# Nanobody edits against Pseudomonas ribosomal protein L9

The target was 50S ribosomal protein L9 from Pseudomonas, possibly a single domain of it.

Target sequence: DSRAAQLAELEVTITATAGDEGKLFGSIGTHDIADALTASGVEVQKSEVRLPNGTIRNVGEFDVAVHLHAEVEATVRVVVVAA

Starting nanobody, numbered sequentially along the chain: QVKLEESGGGSVQAGGSLRLSCAASGHISRIISWGWFRQVPGKEREGVARIDVRDGDTWYADSVRDRFTISQDNAKNTVYLQMNSLKLEDTAIYYCTLDLEFDSDGSGGVIVWGQGTQVTVSS

Here is the predicted structure of the unmutated complex.
Amino acid sequence: DSRAAQLAELEVTITATAGDEGKLFGSIGTHDIADALTASGVEVQKSEVRLPNGTIRNVGEFDVAVHLHAEVEATVRVVVVAA
Amino acid sequence: QVKLEESGGGSVQAGGSLRLSCAASGHISRIISWGWFRQVPGKEREGVARIDVRDGDTWYADSVRDRFTISQDNAKNTVYLQMNSLKLEDTAIYYCTLDLEFDSDGSGGVIVWGQGTQVTVSS
């Protein structure tokens, strides 16, 4: 409940190594996003993060759904930048 | 569970070649991409090469471009790294990685890592 409110206003930045045209070498998966959210102060497990189109493979800005439980979902802005 | 098994590492003189292989086994959903990373102890892990399974697109670190080639055999769930013109600075532990469309809990975005294989280049 309170996590949903915190996540709704949250933007996290993940730095990753990128190659040509912003393509990542190391892909950003649910574990990476959960770790970034937890480090920002909102504890999130990887099983709560949803990436229905698979891992994030480019730099950019992504809206990521977090399922806290069956009836509670938040959307967080994830910004992936090149190191 | 998906398991990655690297092979082909070892010692080689500078200027030589090695070919690394990495085979995936277990319950494998749709594979999205494969990659290779390397790590020198005490340093951060660095990306080496990646291949997108759908379109075959590849990209490489500048330090290995034109010397290393990533390739895939999707029928065997295997990725390869052909390493030519090896240099002393290529000495590292090499890890393969695999992106799968879904994990066992359905959340998506699954990244699997191998245990690593040592490559040592000597003069």

All structures and binding effects described here were predicted by computation, and none was measured.

## CDR contacts across the target surface

Step 1 made I32R in the binder's CDR1, where isoleucine had grazed target G54 and R57. The modelled interaction became weaker than that of the starting design, the running best. The variant could not be placed reliably, so repulsion from target R57 was only a possible explanation.

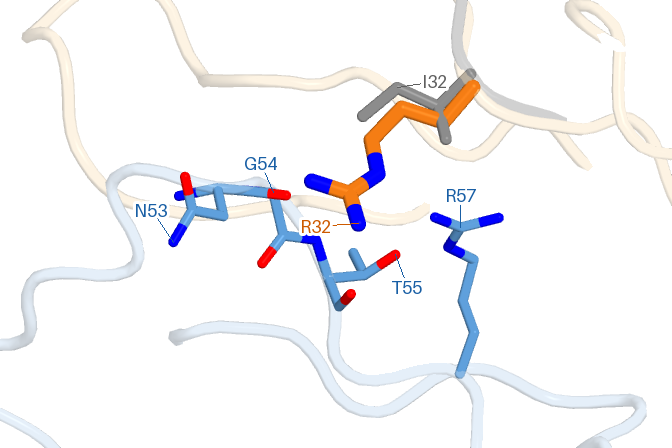
I32R superimposed on the earlier pose near target G54, T55 and R57, with the old side chain gray, the new one orange and target residues blue. Here and below, any dashes link polar atoms that lie close in one sampled model; the text counts only contacts that most of the models share.

Step 2 combined D52T/D57N/D99S. In CDR2, D52 had lain at the edge of target R57 and D57 had formed a salt bridge with target K23; in CDR3, D99 had hydrogen-bonded to target S27 and T55. The modelled interaction weakened sharply. No dependable pose emerged, and the three lost carboxylates could not be assessed separately.

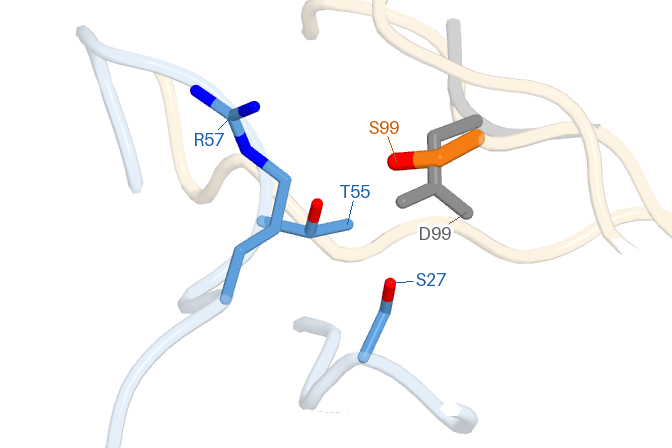
D99S superimposed on the earlier pose near target S27, T55 and R57.

S33D/G108E/V110L, in step 3, changed peripheral residues: CDR1 S33 near target R57, and CDR3 G108 and V110 near target T30/L51 and T55, respectively. A weaker modelled interaction followed. With the pose uncertain, contacts offered no explanation.

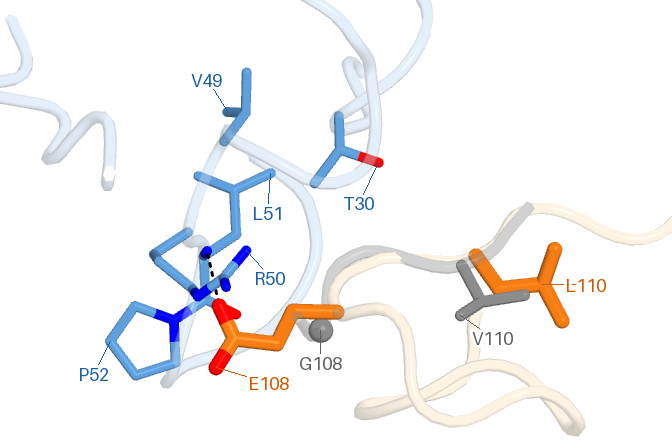
G108E/V110L with target T30, L51 and P52.

Step 4 tested R50Y/D105S/G109N. CDR2 R50 had rested against target F25 and hydrogen-bonded to its backbone. In CDR3, D105 had brushed target K46 and S47, and G109 had shared a backbone hydrogen bond with target T30. The modelled interaction weakened, and the unresolved pose left no single edit accountable.

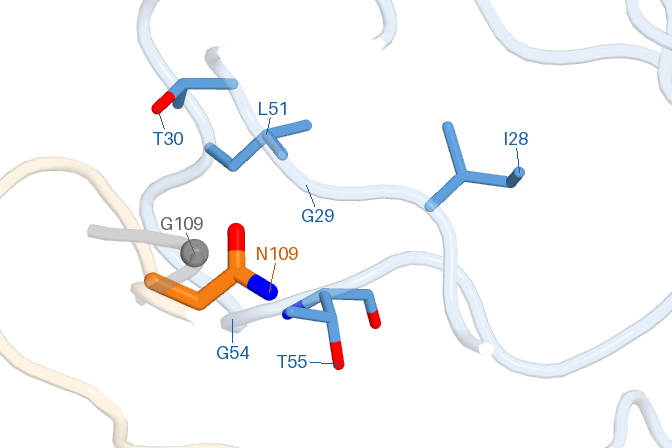
G109N superimposed on the earlier pose near target G29, T30 and T55.

Step 5, R50Y/D105W/G108N, again replaced the arginine beside target F25, along with two marginal CDR3 contacts. This also gave a weaker modelled interaction and no reliable placement. R50Y was common to steps 4 and 5 but was never tested alone.

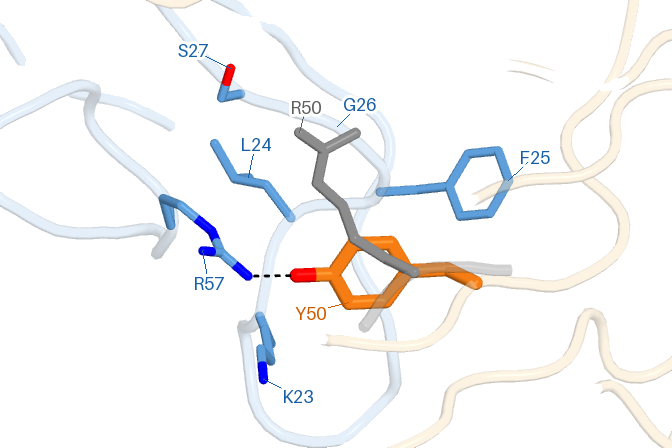
R50Y with target L24, F25 and G26.

## CDR2 and target F25

In step 6, W59L replaced a CDR2 tryptophan that had lain against target K23 and F25 and hydrogen-bonded to the backbone of target L24. The modelled interaction was essentially unchanged, and the edit was not kept. Leucine retained the packing and added target G19 and D20. Binder R50 moved its hydrogen bond from F25 to L24, while G109 lost its bond to target T30, so gains and losses may have balanced.

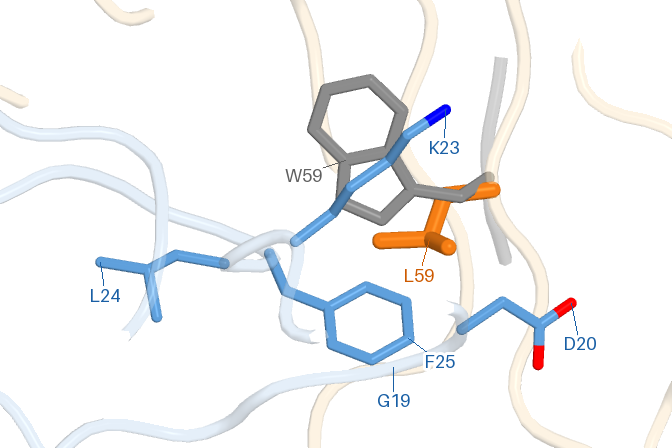
W59L with target G19, D20, K23, L24 and F25.

Step 7 used R50H alone to change the arginine bonded to the backbone of target F25. The modelled interaction grew weaker, with no trustworthy pose. Histidine may have been too short to preserve that bond and too small to compensate through packing.

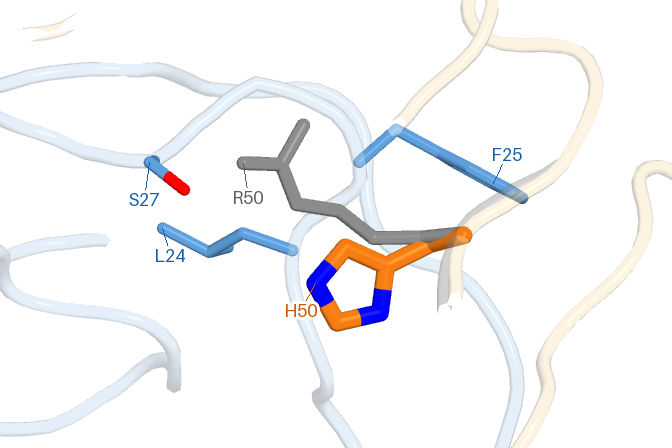
R50H superimposed on the earlier pose near target L24, F25 and S27.

## CDR3 and the target loops

Step 8 introduced S33T/D99F/G109L, altering a slight contact with target R57 and the residues hydrogen-bonded to target S27, T55 and T30. The modelled interaction became much weaker. The complex was poorly defined; hydrophobic bulk at polar contacts was a plausible cause, though the edits were not separated.

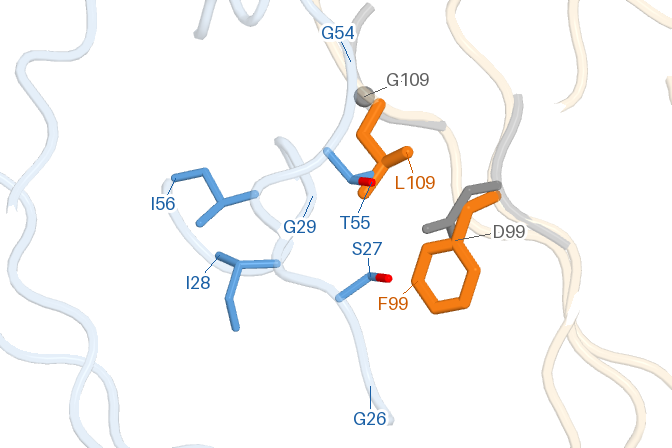
D99F/G109L superimposed on the earlier pose near target S27, G29 and T55.

G109I, in step 9, changed only the glycine whose backbone had bonded to target T30. It weakened the modelled interaction and left the binding position unclear. A branched, nonpolar side chain may have restricted the loop while offering no hydrogen bonds in return.

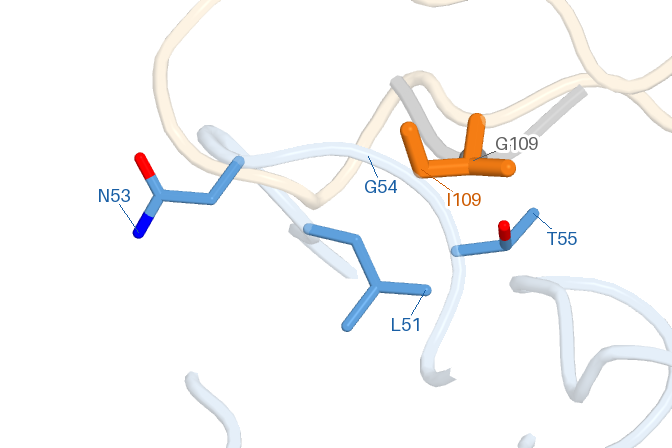
G109I superimposed on the earlier pose near target L51, G54 and T55.

Step 10 isolated D99S, shortening the partner of target S27 and T55. The modelled interaction was far weaker, again without a credible pose. This edit alone could therefore account for step 2, probably because serine lacked the reach and hydrogen-bond acceptors of aspartate.

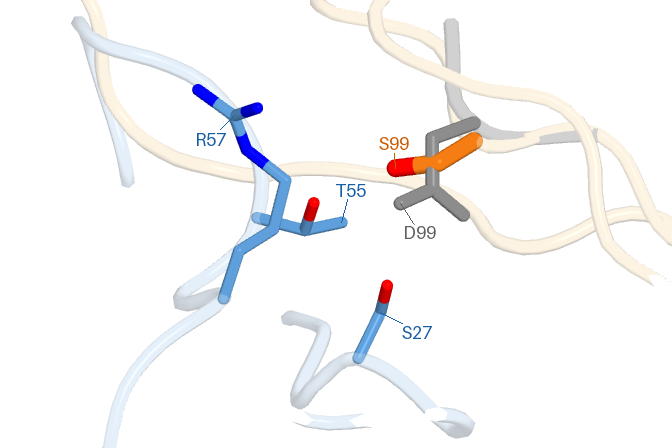
D99S superimposed on the earlier pose near target S27, T55 and R57.

In step 11, I32Q/D99E/D105S changed the same aspartate and the light contacts near target R57 and K46. The result was a weaker modelled interaction and an uncertain pose. Keeping the charge at 99 was not sufficient in this combination, although the other edits may have contributed.

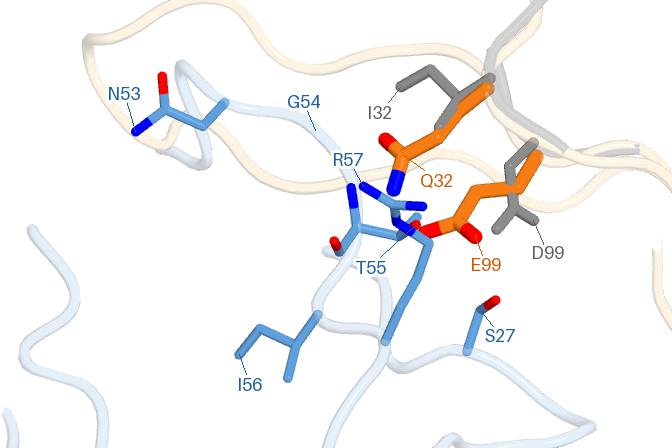
I32Q/D99E superimposed on the earlier pose near target S27, T55 and R57.

## CDR1 and CDR2 near target T55 and F25

Step 12 combined I32L/R50W/W59L. I32 had skimmed target G54 and R57, while R50 and W59 had both contacted target F25 and bonded to the target backbone. The modelled interaction became much stronger, and this variant became the running best.

The pose shifted. W50 lay against target F25 and G26, L59 covered target G19, D20, K23 and F25, and L32 lightly touched target T55. Binder F37 exchanged target G26 for T17, and binder D99 left target T55 and gained contact with G26. Nonpolar packing around F25 may have driven the gain. W59L alone had been neutral, but neither other edit was isolated.

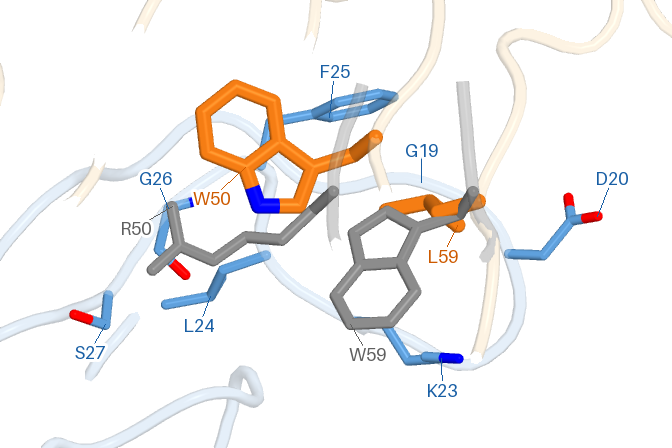
R50W/W59L with target G19, D20, K23, F25 and G26.

## The target's S27–H31 stretch and T55

Step 13 applied G109N to the running best, in which G109 only grazed target G29, H31 and T55. The modelled interaction strengthened, and the edit was carried forward. N109 hydrogen-bonded to the target's S27 side chain and S27 and G29 backbone, and contacted T55. Binder G106 and S107 gained backbone bonds to target T55 and T30, respectively. The amide apparently anchored the loop; in step 4, the other edits or the earlier pose may have masked this benefit.

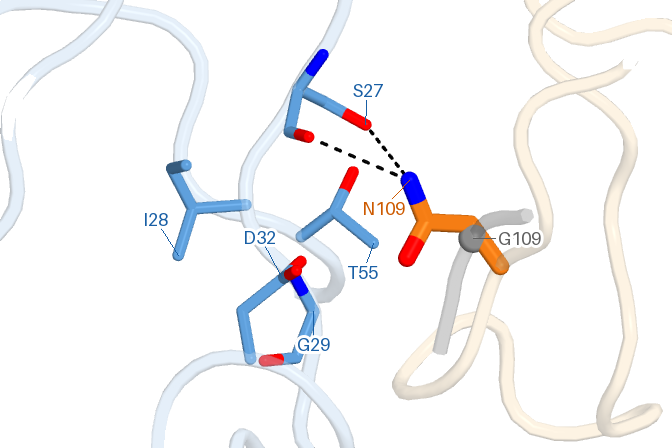
G109N with target S27, I28, G29 and T55.

N109S, in step 14, shortened the side chain bonded to target S27 and G29. The modelled interaction got weaker. Serine made only faint contact with target S27 and T55, suggesting that a polar group also needed enough reach.

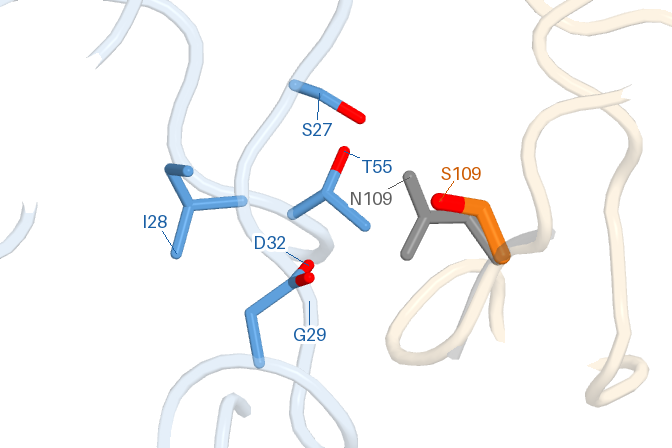
N109S with target S27, G29 and T55.

Step 15 revisited D99S, now that D99 contacted target G26 and bonded to both the backbone and side chain of target S27. A large weakening of the modelled interaction followed. S99 scarcely reached S27, and binder N109 lost its bond to the S27 backbone, so aspartate probably supported a shared network.

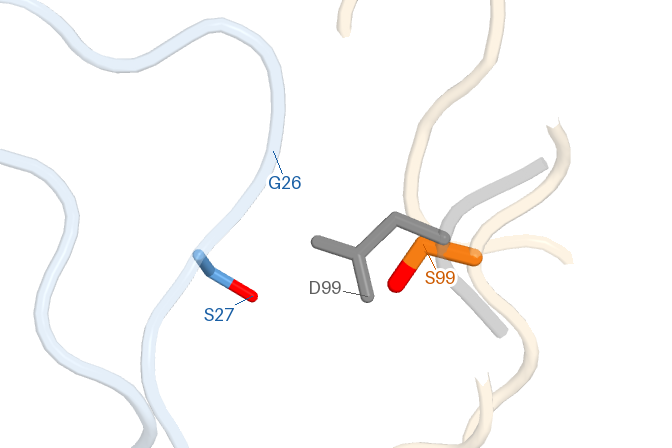
D99S with target G26 and S27.

Step 16 made L32R in CDR1, where leucine sat at the fringe of target S27 and T55. The modelled interaction stayed about the same, and L32 was retained. Arginine hydrogen-bonded to target T55 and contacted T55 and R57, perhaps offsetting the new bond with charge repulsion. Unlike in step 1, it was tolerated, possibly because the pose had changed.

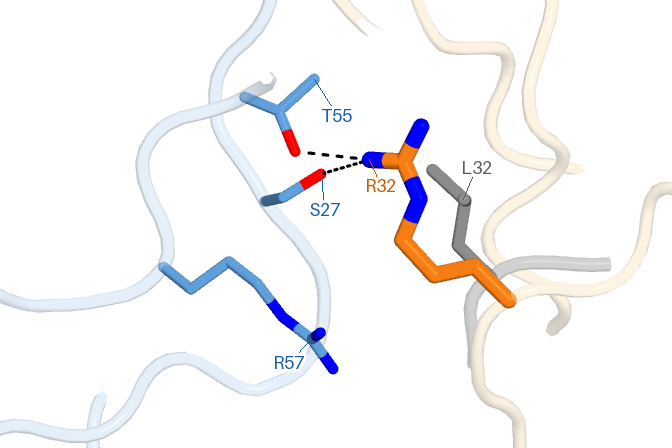
L32R with target S27, T55 and R57.

In step 17, N109D placed a carboxylate where the amide had bonded to target S27 and G29. The modelled interaction weakened greatly. D109 bonded to target T30 and K46 instead, and binder G106 and S107 lost their backbone bonds. Aspartate lacks asparagine's side-chain hydrogen-bond donor, which may explain the rearrangement.

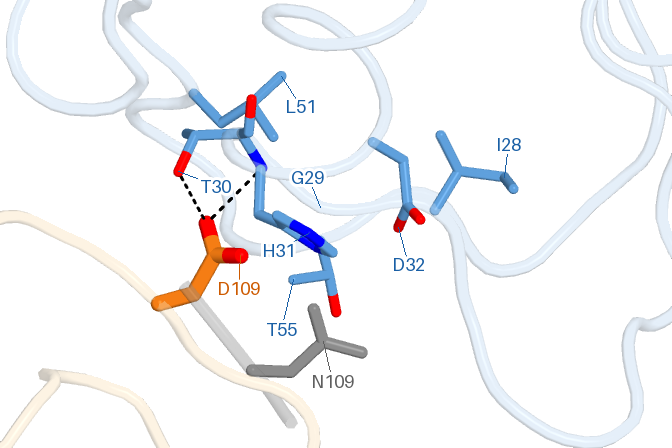
N109D with target G29, T30, H31 and T55.

Step 18 tested G108D at a CDR3 glycine that had only brushed target T30 and T55. The modelled interaction became stronger, making this the running best. D108 contacted target G29, hydrogen-bonded to the backbones and side chains of target T30 and H31, and formed a salt bridge with target K46. A short carboxylate likely suited the free backbone donors at the start of this helix. Glutamate and asparagine had been tried here only with other edits, in the starting design.

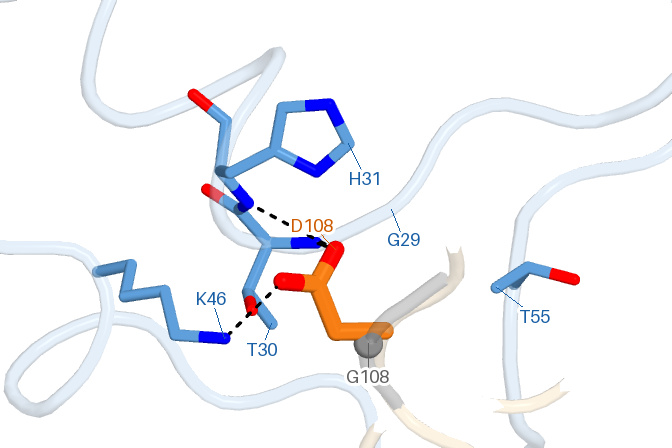
G108D with target G29, T30, H31 and K46.

## The interface as a whole

The best design overall carried I32L/R50W/W59L/G108D/G109N. It had a confidently predicted interface and a far stronger modelled interaction than the starting nanobody.

Final sequence: QVKLEESGGGSVQAGGSLRLSCAASGHISRILSWGWFRQVPGKEREGVAWIDVRDGDTLYADSVRDRFTISQDNAKNTVYLQMNSLKLEDTAIYYCTLDLEFDSDGSDNVIVWGQGTQVTVSS

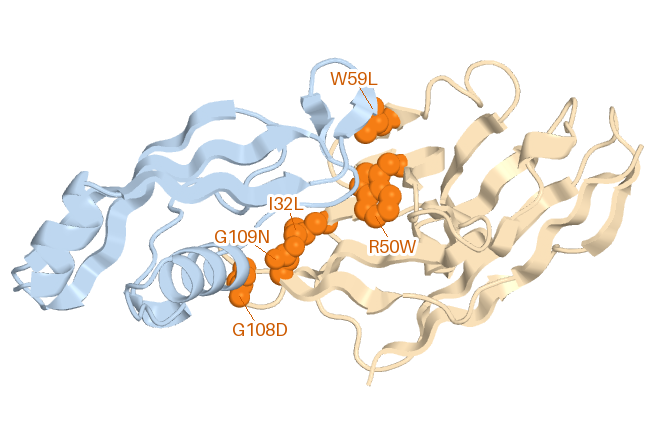
The final complex, with the target pale blue, the binder pale orange and side chains that differ from the start as orange spheres.

The predictions favored a nonpolar surface around target F25, supplied by binder F37, W50 and L59, next to a closely fitted polar CDR3. That loop needed aspartate at 99 for target S27 and asparagine at 109 for target S27 and G29, and it benefited from aspartate at 108 for target T30, H31 and K46. Salt bridges from binder D52, D57, R65 and D103 to target R57, K23, D20 and K46, respectively, completed the modelled interface, though none was tested alone.

The predictions disfavored replacing D99, putting serine, aspartate or a bulky hydrophobic residue at 109, and using histidine at 50. Arginine at 32 offered no gain. Several of these edits were tried only in the starting design, so they should be judged in the context of the pose and neighbouring residues.